# Mutating a minibinder against NEDD1

Target, NEDD1: TGAAMQESIRFASSGDDIKIWDSSSLTVVEQFNPHTPTHPVSSLCWASNNRYLATASAAGDKIVVLSCKSKPVPLFDIAEGAKQTCVSLNSSSSYIVSGGLDNTVNIWDLKSRKVYRSLKDHKDEVTCVTYNWNDCYIASGSLSGEIILHSVTTNLSSAPFGYGSRQ

Starting binder: GSTRVRRRGERVLTITTMPNRVVLDYRYGRLHVAMQFPIDPDATDDEIDALIEYYLRGVRAADREYLREQRRKAQ

Here is the predicted structure of the unmutated complex.
């Protein structure tokens, strides 16, 4: 068979609490919320090795980095009080990009656990952020539907444009 | 590598296909699913899509059950 995979993996979902799933049985094996008091978890991103998970809540209270090698264990927090509600990790898992209620896209260096860059191009709440597949760009989207591309290599940001489907 | 984005109403599915793995981000209202899984280099988009839909059906069913429980607690 040329199917994608048959072996068990773990994946994660949120809606308020985080659920960790076993793909082969399609059952929830862990359920927890690292955002205390319990805030709905709004954004998740796995590290490329599937061993670490970054989480953000709708309240923007903090970003939590967890070990999920086995039972989920919080490792550290960043962005405390920074109103960041969405997250993405780059492919080497050395940086986190975040966005949120303050209209700011932030890039955090995970070794130092400090903000590396702040990008203030959006005029409305940032609702999604992502690195592209080769880490050369960050895409960020706002509540009003504007998308901005931020070059990691040149540090230049595009003019805003609207959402669209891409292949 | 490639990235496909599918949007249907408030449902947004982002699929990034790399030579050896797929990265998935699914959002539907408050629900967010993050997944990475290895793939056969020969896997077709149809095979990948079928596997993704299988997982998402399970997650959506569990989320519906969770929401029903939350409504019961709130009375």
């Amino acid at each position: 068979t040329g199917a994608a995979m048959q072996e068990s993996i773990r994946f994660a979902s949120s809606g308020d609490d985080i659920k960790i799933w076993d793909s082969s049985s399609l059952t929830v094996v862990e359920q927890f919320n690292p955002h205390t008091p319990t805030h709905p978890v709004s954004s998740l991103c796995w590290a490329s090795n599937n061993r670490y998970l970054a989480t953000a809540s709708a309240a923007g209270d903090k970003i939590v980095v967890l070990s999920c090698k086995s039972k989920p264990v919080p490792l550290f927090d960043i962005a405390e009080g920074a109103k960041q509600t969405c997250v993405s990790l780059n492919s080497s898992s050395s940086y986190i990009v975040s966005g949120g209620l303050d209209n700011t896209v932030n890039i955090w260096d995970l070794k130092s656990r400090k903000v590396y860059r702040s990008l203030k191009d959006h005029k409305d709440e940032v609702t999604c952020v992502t690195y592209n597949w080769n880490d050369c760009y960050i895409a960020s989207g706002s509540l009003s539907g504007e998308i901005i591309l931020h070059s990691v290599t040149t540090n230049l940001s595009s003019a805003p444009f609207g959402y669209g489907s891409r292949q | 590598g490639s990235t496909r984005v599918r949007r249907r109403g408030e449902r947004v599915l982002t699929i990034t296909t790399m030579p050896n793995r797929v990265v998935l981000d699914y959002r539907y209202g408050r629900l967010h699913v993050a997944m990475q899984f290895p793939i056969d280099p020969d896997a077709t988009d149809d095979e990948i899509d079928a596997l993704i839909e299988y997982y998402l059906r399970g997650v959506r069913a569990a989320d519906r059950e969770y929401l029903r429980e939350q409504r019961r607690k709130a009375q």

All structures and binding changes here are computed predictions, not experimental observations.

## Trial 1: p.Gln36Asn

Binder Gln36, in strand 4, lies against target Trp46 and Ser48 and hydrogen-bonds to Asn50 and the Ala47 backbone. Predicted change in binding with p.Gln36Asn: essentially none. The shorter asparagine keeps only a bond from its backbone to target Asn50, so glutamine's reach seems dispensable here. The starting design remains the incumbent.

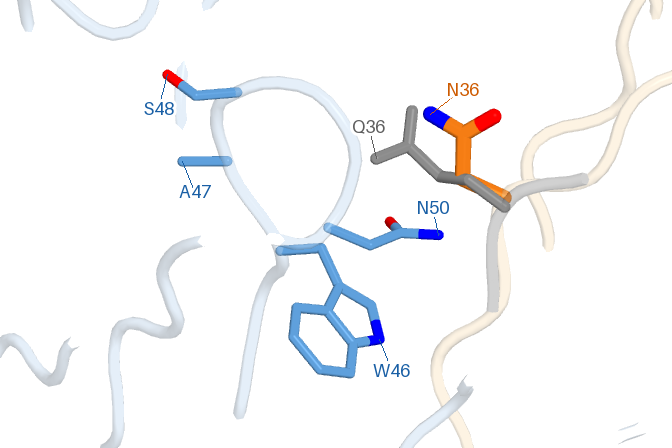
p.Gln36Asn near target Trp46, Ala47, Ser48 and Asn50, with the old side chain gray, the new one orange and target residues blue. Here and below, any dashes link polar atoms that lie close in one sampled model; some don't hold up in repeat predictions, and the text doesn't count them.

## Trial 2: p.Phe37Leu

Next along the binder strand, Phe37 rests on target Ile9. Modelled binding by p.Phe37Leu resembles the incumbent's. Leucine also meets Ile9, suggesting that this hydrophobic contact needs no aromatic ring. The mutation is not kept.

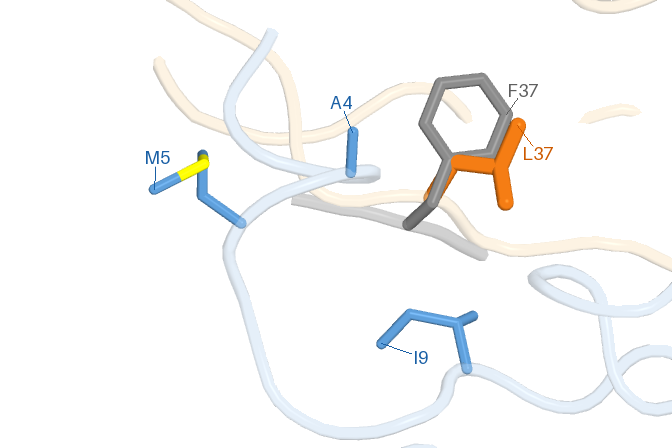
p.Phe37Leu with target Ala4, Met5 and Ile9.

## Trial 3: p.Tyr66Lys

Tyr66, in the binder's helix, touches and hydrogen-bonds to target Asp16. Predicted affinity for p.Tyr66Lys goes down. Although lysine could pair with aspartate, the variant cannot be placed reliably on the target, so any explanation is tentative. Tyrosine stays.

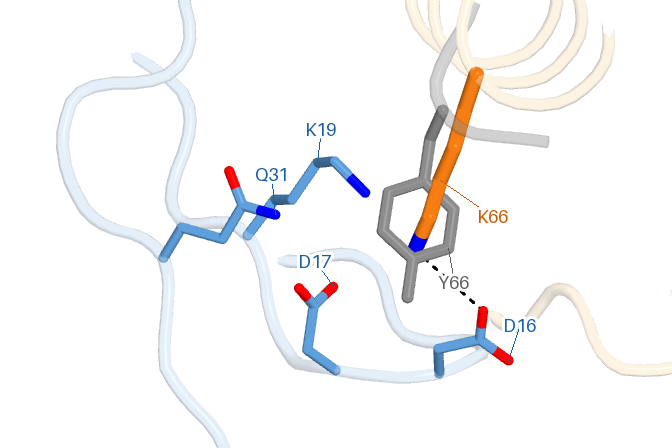
p.Tyr66Lys with target Asp16, Asp17, Lys19 and Gln31.

## Trial 4: p.Ala34Ile + p.Ala43Lys + p.Tyr55Arg

Binder Ala34, in strand 4, pairs backbones with target Ala12, bonds through its backbone to Trp46 and touches Leu44. The binder's loop residue Ala43 grazes target Ala3 and Ala4, while its helical Tyr55 meets target Phe11 and Ser23.

With all three mutations, computed binding stays put. Ile34 preserves the pairing and contacts target Leu44 and Trp46, and Lys43 finds no lasting partner. Arg55 keeps tyrosine's neighbours, adding target Leu26 and a hydrogen bond to Ser23. Gains may offset losses, as binder Gln36 and Phe37 both give up contact. Nothing carries forward.

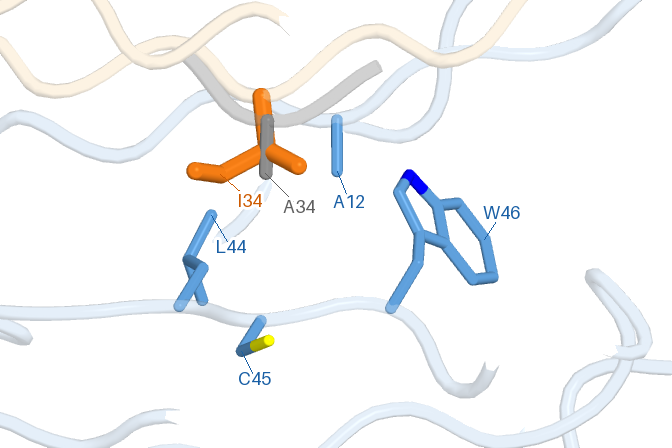
p.Ala34Ile with target Ala12, Leu44, Cys45 and Trp46.

## Trial 5: p.Pro38Gly

Binder Pro38, in strand 4, sits against target Met5. If tested, p.Pro38Gly is expected to come out level with the incumbent. Glycine only brushes target Ala4, Met5 and Gln6, so the proline contact probably contributes little. The incumbent stands.

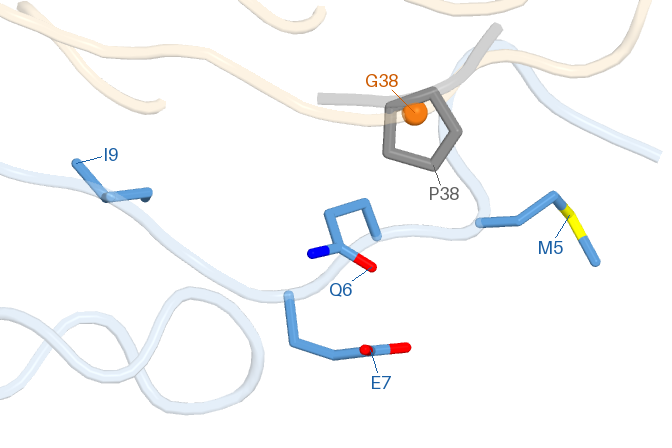
p.Pro38Gly with target Met5, Gln6, Glu7 and Ile9.

## Trial 6: p.Arg21Ser

Arg21, in binder strand 3, just reaches target Ser48. Predicted shift in binding for p.Arg21Ser: none to speak of. Serine makes no persistent contact, and binder Met18 leaves target Trp133, suggesting that both sites are peripheral in this pose. The mutation is dropped.

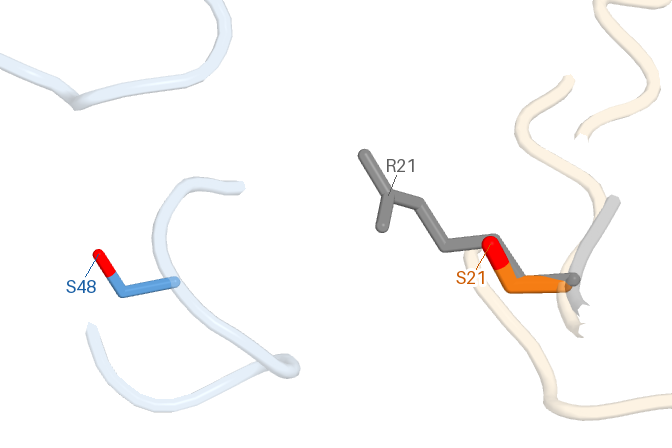
p.Arg21Ser with target Ser48.

## Trial 7: p.Arg21Glu + p.Ile39Val + p.Gly58Pro

All three binder residues make marginal contacts: Arg21 with target Ser48, Ile39 (in a loop) with target Ala4, and Gly58 (in the helix) with target Trp21 and Leu26.

Modelled binding by this variant surpasses the incumbent's. Glu21 and Val39 have no stable partners, but Pro58 and binder Tyr55 now both meet target Leu26. Covering that leucine may help, though this trial cannot separate the mutations. All three enter the new incumbent.

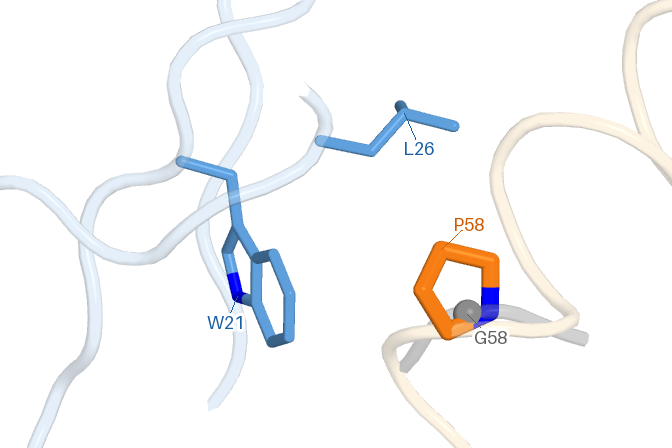
p.Gly58Pro with target Trp21 and Leu26.

## Trial 8: p.Pro58Gly

Binder Pro58 leans on target Leu26. Predicted affinity for p.Pro58Gly falls. Glycine hardly reaches the leucine, and binder Tyr55 loses it too. This isolates a benefit of proline in the present pose, probably from nonpolar packing. Pro58 stays.

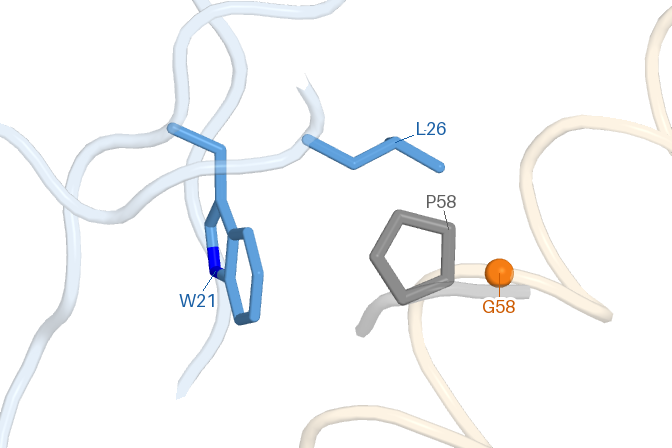
p.Pro58Gly with target Trp21 and Leu26.

## Trial 9: p.Glu21Arg + p.Val33Tyr

Binder Glu21 has no consistent target contact, and Val33, in strand 4, touches target Phe11. With this pair, computed binding goes up sharply.

The pose shifts. Arg21 meets target Ser48 and hydrogen-bonds to the Ser91 backbone, while Tyr33 spans target Phe11 and Ser13. Binder Arg30 and His32 gain backbone hydrogen bonds to target Ser14. The larger aromatic face and restored arginine may together seat the binder more snugly, but neither can be credited alone. This variant becomes the incumbent.

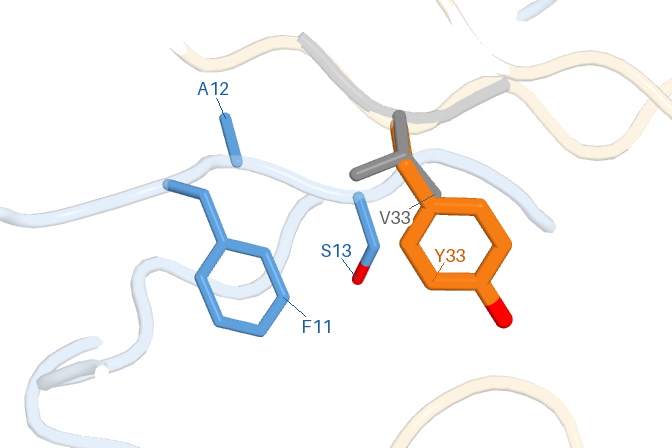
p.Val33Tyr with target Phe11, Ala12 and Ser13.

## Trial 10: p.Arg6Asn + p.Ala34Leu

Arg6, in binder strand 1, makes no regular target contact, whereas Ala34 lies by target Ala12, Leu44 and Trp46. If tested, the variant is predicted to finish far behind the incumbent.

Asn6 also lacks a partner. Leu34 keeps the backbone pairing and touches target Leu44, Cys45 and Trp46, but binder Arg21 and Arg30 lose their bonds to target Ser91 and Ser14. Leucine may fit the shifted pose badly. Bulk alone is a doubtful explanation, since isoleucine was tolerated earlier and Asn6 could contribute. Both mutations are dropped.

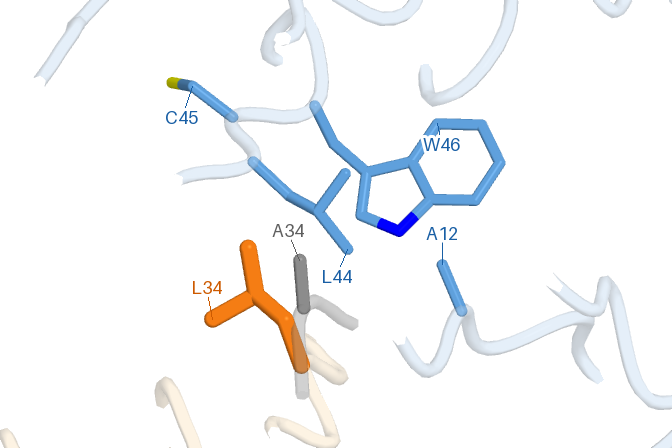
p.Ala34Leu with target Ala12, Leu44, Cys45 and Trp46.

## Trial 11: p.Ala34Phe + p.Pro38Gly + p.Pro58Ala

Binder Ala34 pairs with target Ala12 beside Leu44 and Trp46. Binder Pro38 now skims target Ile9, and Pro58 rests on target Ser23. Direction of predicted binding: steeply downward. No trustworthy pose emerges, leaving the cause uncertain. A rigid ring at position 34 might obstruct strand pairing, but two prolines are lost as well. The incumbent holds.

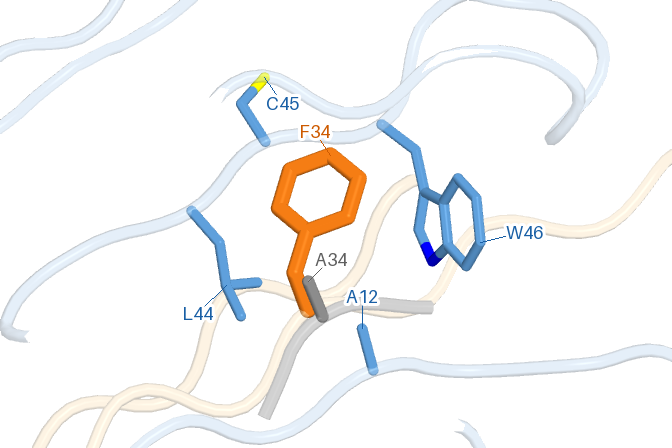
p.Ala34Phe with target Ala12, Leu44, Cys45 and Trp46.

## Trial 12: p.Arg7Ser + p.Leu31Ala + p.Val59Ser

In the binder, Arg7 of strand 1 has no lasting target contact, Leu31 of strand 4 grazes target Ser14 and Gly15, and helical Val59 touches target Phe11.

Modelled binding trails the incumbent's by a wide margin. Ser7 and Ser59 have no steady partners, Ala31 only brushes Ser14, and binder Arg30 loses its bond there. Removing two hydrophobic side chains may weaken the binder's own core as well as the interface. None of the three is kept.

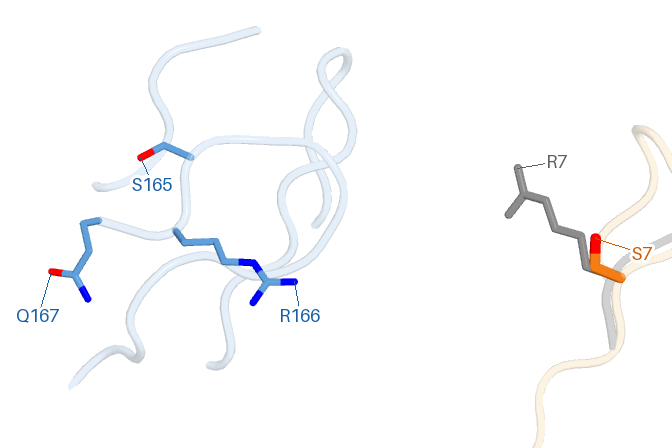
p.Arg7Ser with target Ser165, Arg166 and Gln167.

## Trial 13: p.Arg30Lys + p.Tyr55Phe

Binder Arg30, in a loop, bonds through its backbone to target Ser14. Binder Tyr55 contacts target Ile9 and hydrogen-bonds to the Met5 backbone. Predicted affinity goes down. Lys30 scarcely meets Ser14, and Phe55 keeps Ile9 but lacks a hydroxyl for Met5. Either lost bond could be responsible. The incumbent is unchanged.

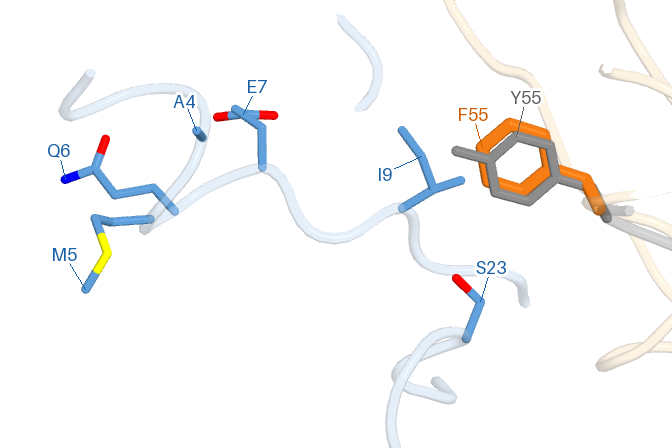
p.Tyr55Phe with target Ala4, Met5, Gln6, Glu7, Ile9 and Ser23.

## Trial 14: p.Pro58Gly

Binder Pro58 sits against target Ser23 in this incumbent. With p.Pro58Gly, computed binding goes up. Glycine only skims target Phe11 and Leu26, but binder Arg57 gains a hydrogen bond to the target's Ser24 backbone, Tyr55 reaches target Ser23, and Arg30 meets target Pro40. Binder Val59 leaves target Phe11.

The same mutation was unfavourable in trial 8, when proline covered Leu26. After the pose shift, removing it may let the helix settle differently. Gly58 carries forward.

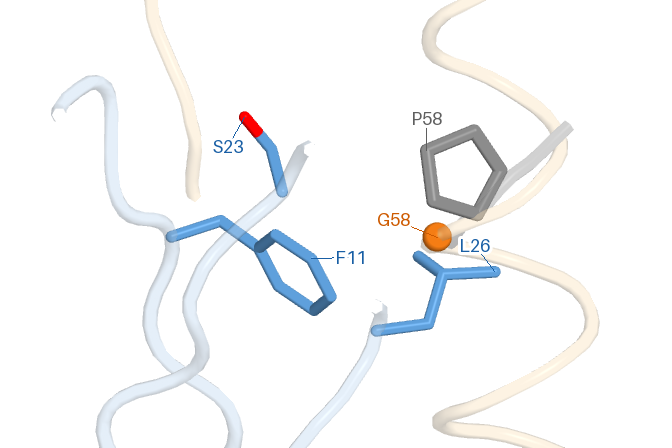
p.Pro58Gly with target Phe11, Ser23 and Leu26.

## Trial 15: p.Arg30Gln

Binder Arg30 lies along target Pro40, with its backbone bonded to Ser14. If tested, p.Arg30Gln is expected to fall well behind the incumbent. Glutamine retains the backbone bond but loses Pro40, and the helix gives up contacts with target Trp21 and Ser24. Arginine's length or its guanidinium group, which lysine also lacks, probably matters. Arg30 stays.

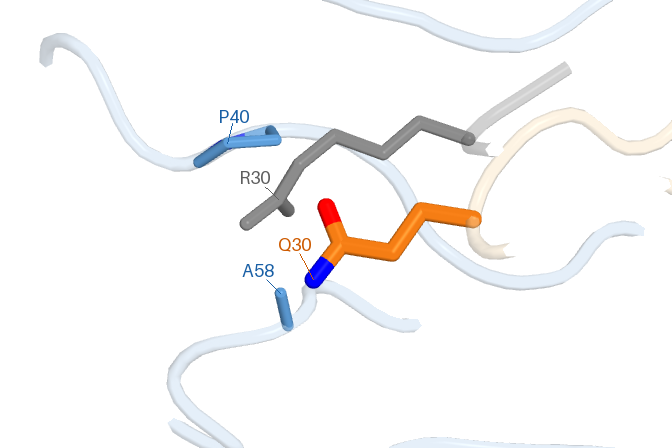
p.Arg30Gln with target Pro40 and Ala58.

## Trial 16: p.His32Lys + p.Tyr54Arg + p.Glu65Gln

Binder His32, in strand 4, pairs with target Ser14, touches Ser43 and Leu44, and hydrogen-bonds to the Leu44 backbone. On the binder's helix, Tyr54 grazes target Ser23 and Ser24, and Glu65 meets target Lys19 and Trp21.

Predicted change in binding: strongly downward. Lys32 keeps the pairing and bonds to target Ser43 but loses Leu44. Arg54 and Gln65 merely brush target Gln6 and Leu26, respectively. Losing histidine's compact ring or the acid near Lys19 could each explain the drop. The incumbent stands.

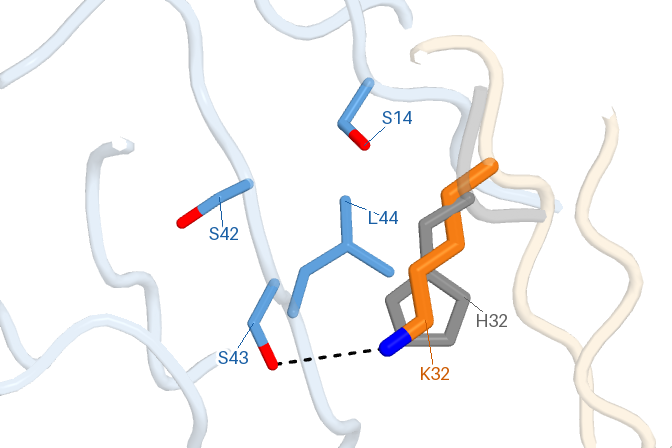
p.His32Lys with target Ser14, Ser42, Ser43 and Leu44.

## Final design

The best design is the trial 14 variant, predicted to bind far better than the start. With positions 21 and 58 restored, it differs only by p.Val33Tyr + p.Ile39Val.

Final binder: GSTRVRRRGERVLTITTMPNRVVLDYRYGRLHYAMQFPVDPDATDDEIDALIEYYLRGVRAADREYLREQRRKAQ

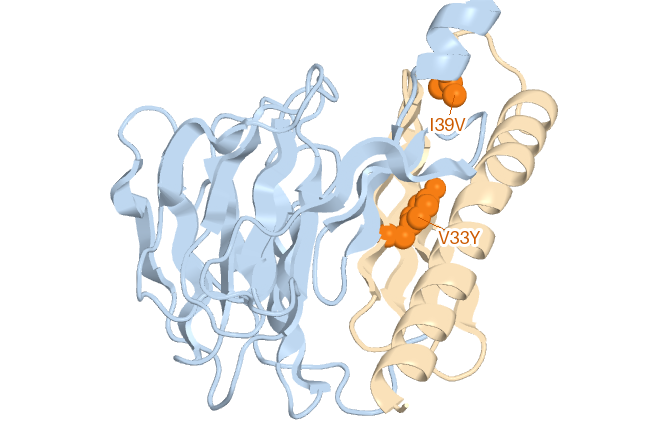
The whole final complex, with the target pale blue, the binder pale orange and side chains that differ from the start as orange spheres.

## What the predictions favour against NEDD1

The predictions favour a binder strand whose residues 32 and 34 pair backbones with target Ser14 and Ala12. Along it, they favour histidine at 32 beside target Ser43 and Leu44, tyrosine at 33 over target Phe11, and alanine at 34. Binder Met35 adds nonpolar contact with target Ile9 and Phe11, and arginine at 30 reaches target Pro40. Positions 36 to 38 tolerated smaller side chains in the starting pose.

On the helix, the final pose favours glycine at 58, with Tyr55 and Arg57 meeting target Ser23, Ser24 and Leu26. Binder Glu69 and Lys73, neither mutated here, form salt bridges with target Lys19 and Asp16, respectively.

The single mutations argue against glutamine at 30 and lysine at 66. Combined mutations suggest caution with leucine or phenylalanine at 34, replacing His32 or Glu65, and stripping hydrophobic side chains from 31 and 59. Position 58 shows that a preference needs rechecking whenever the pose moves.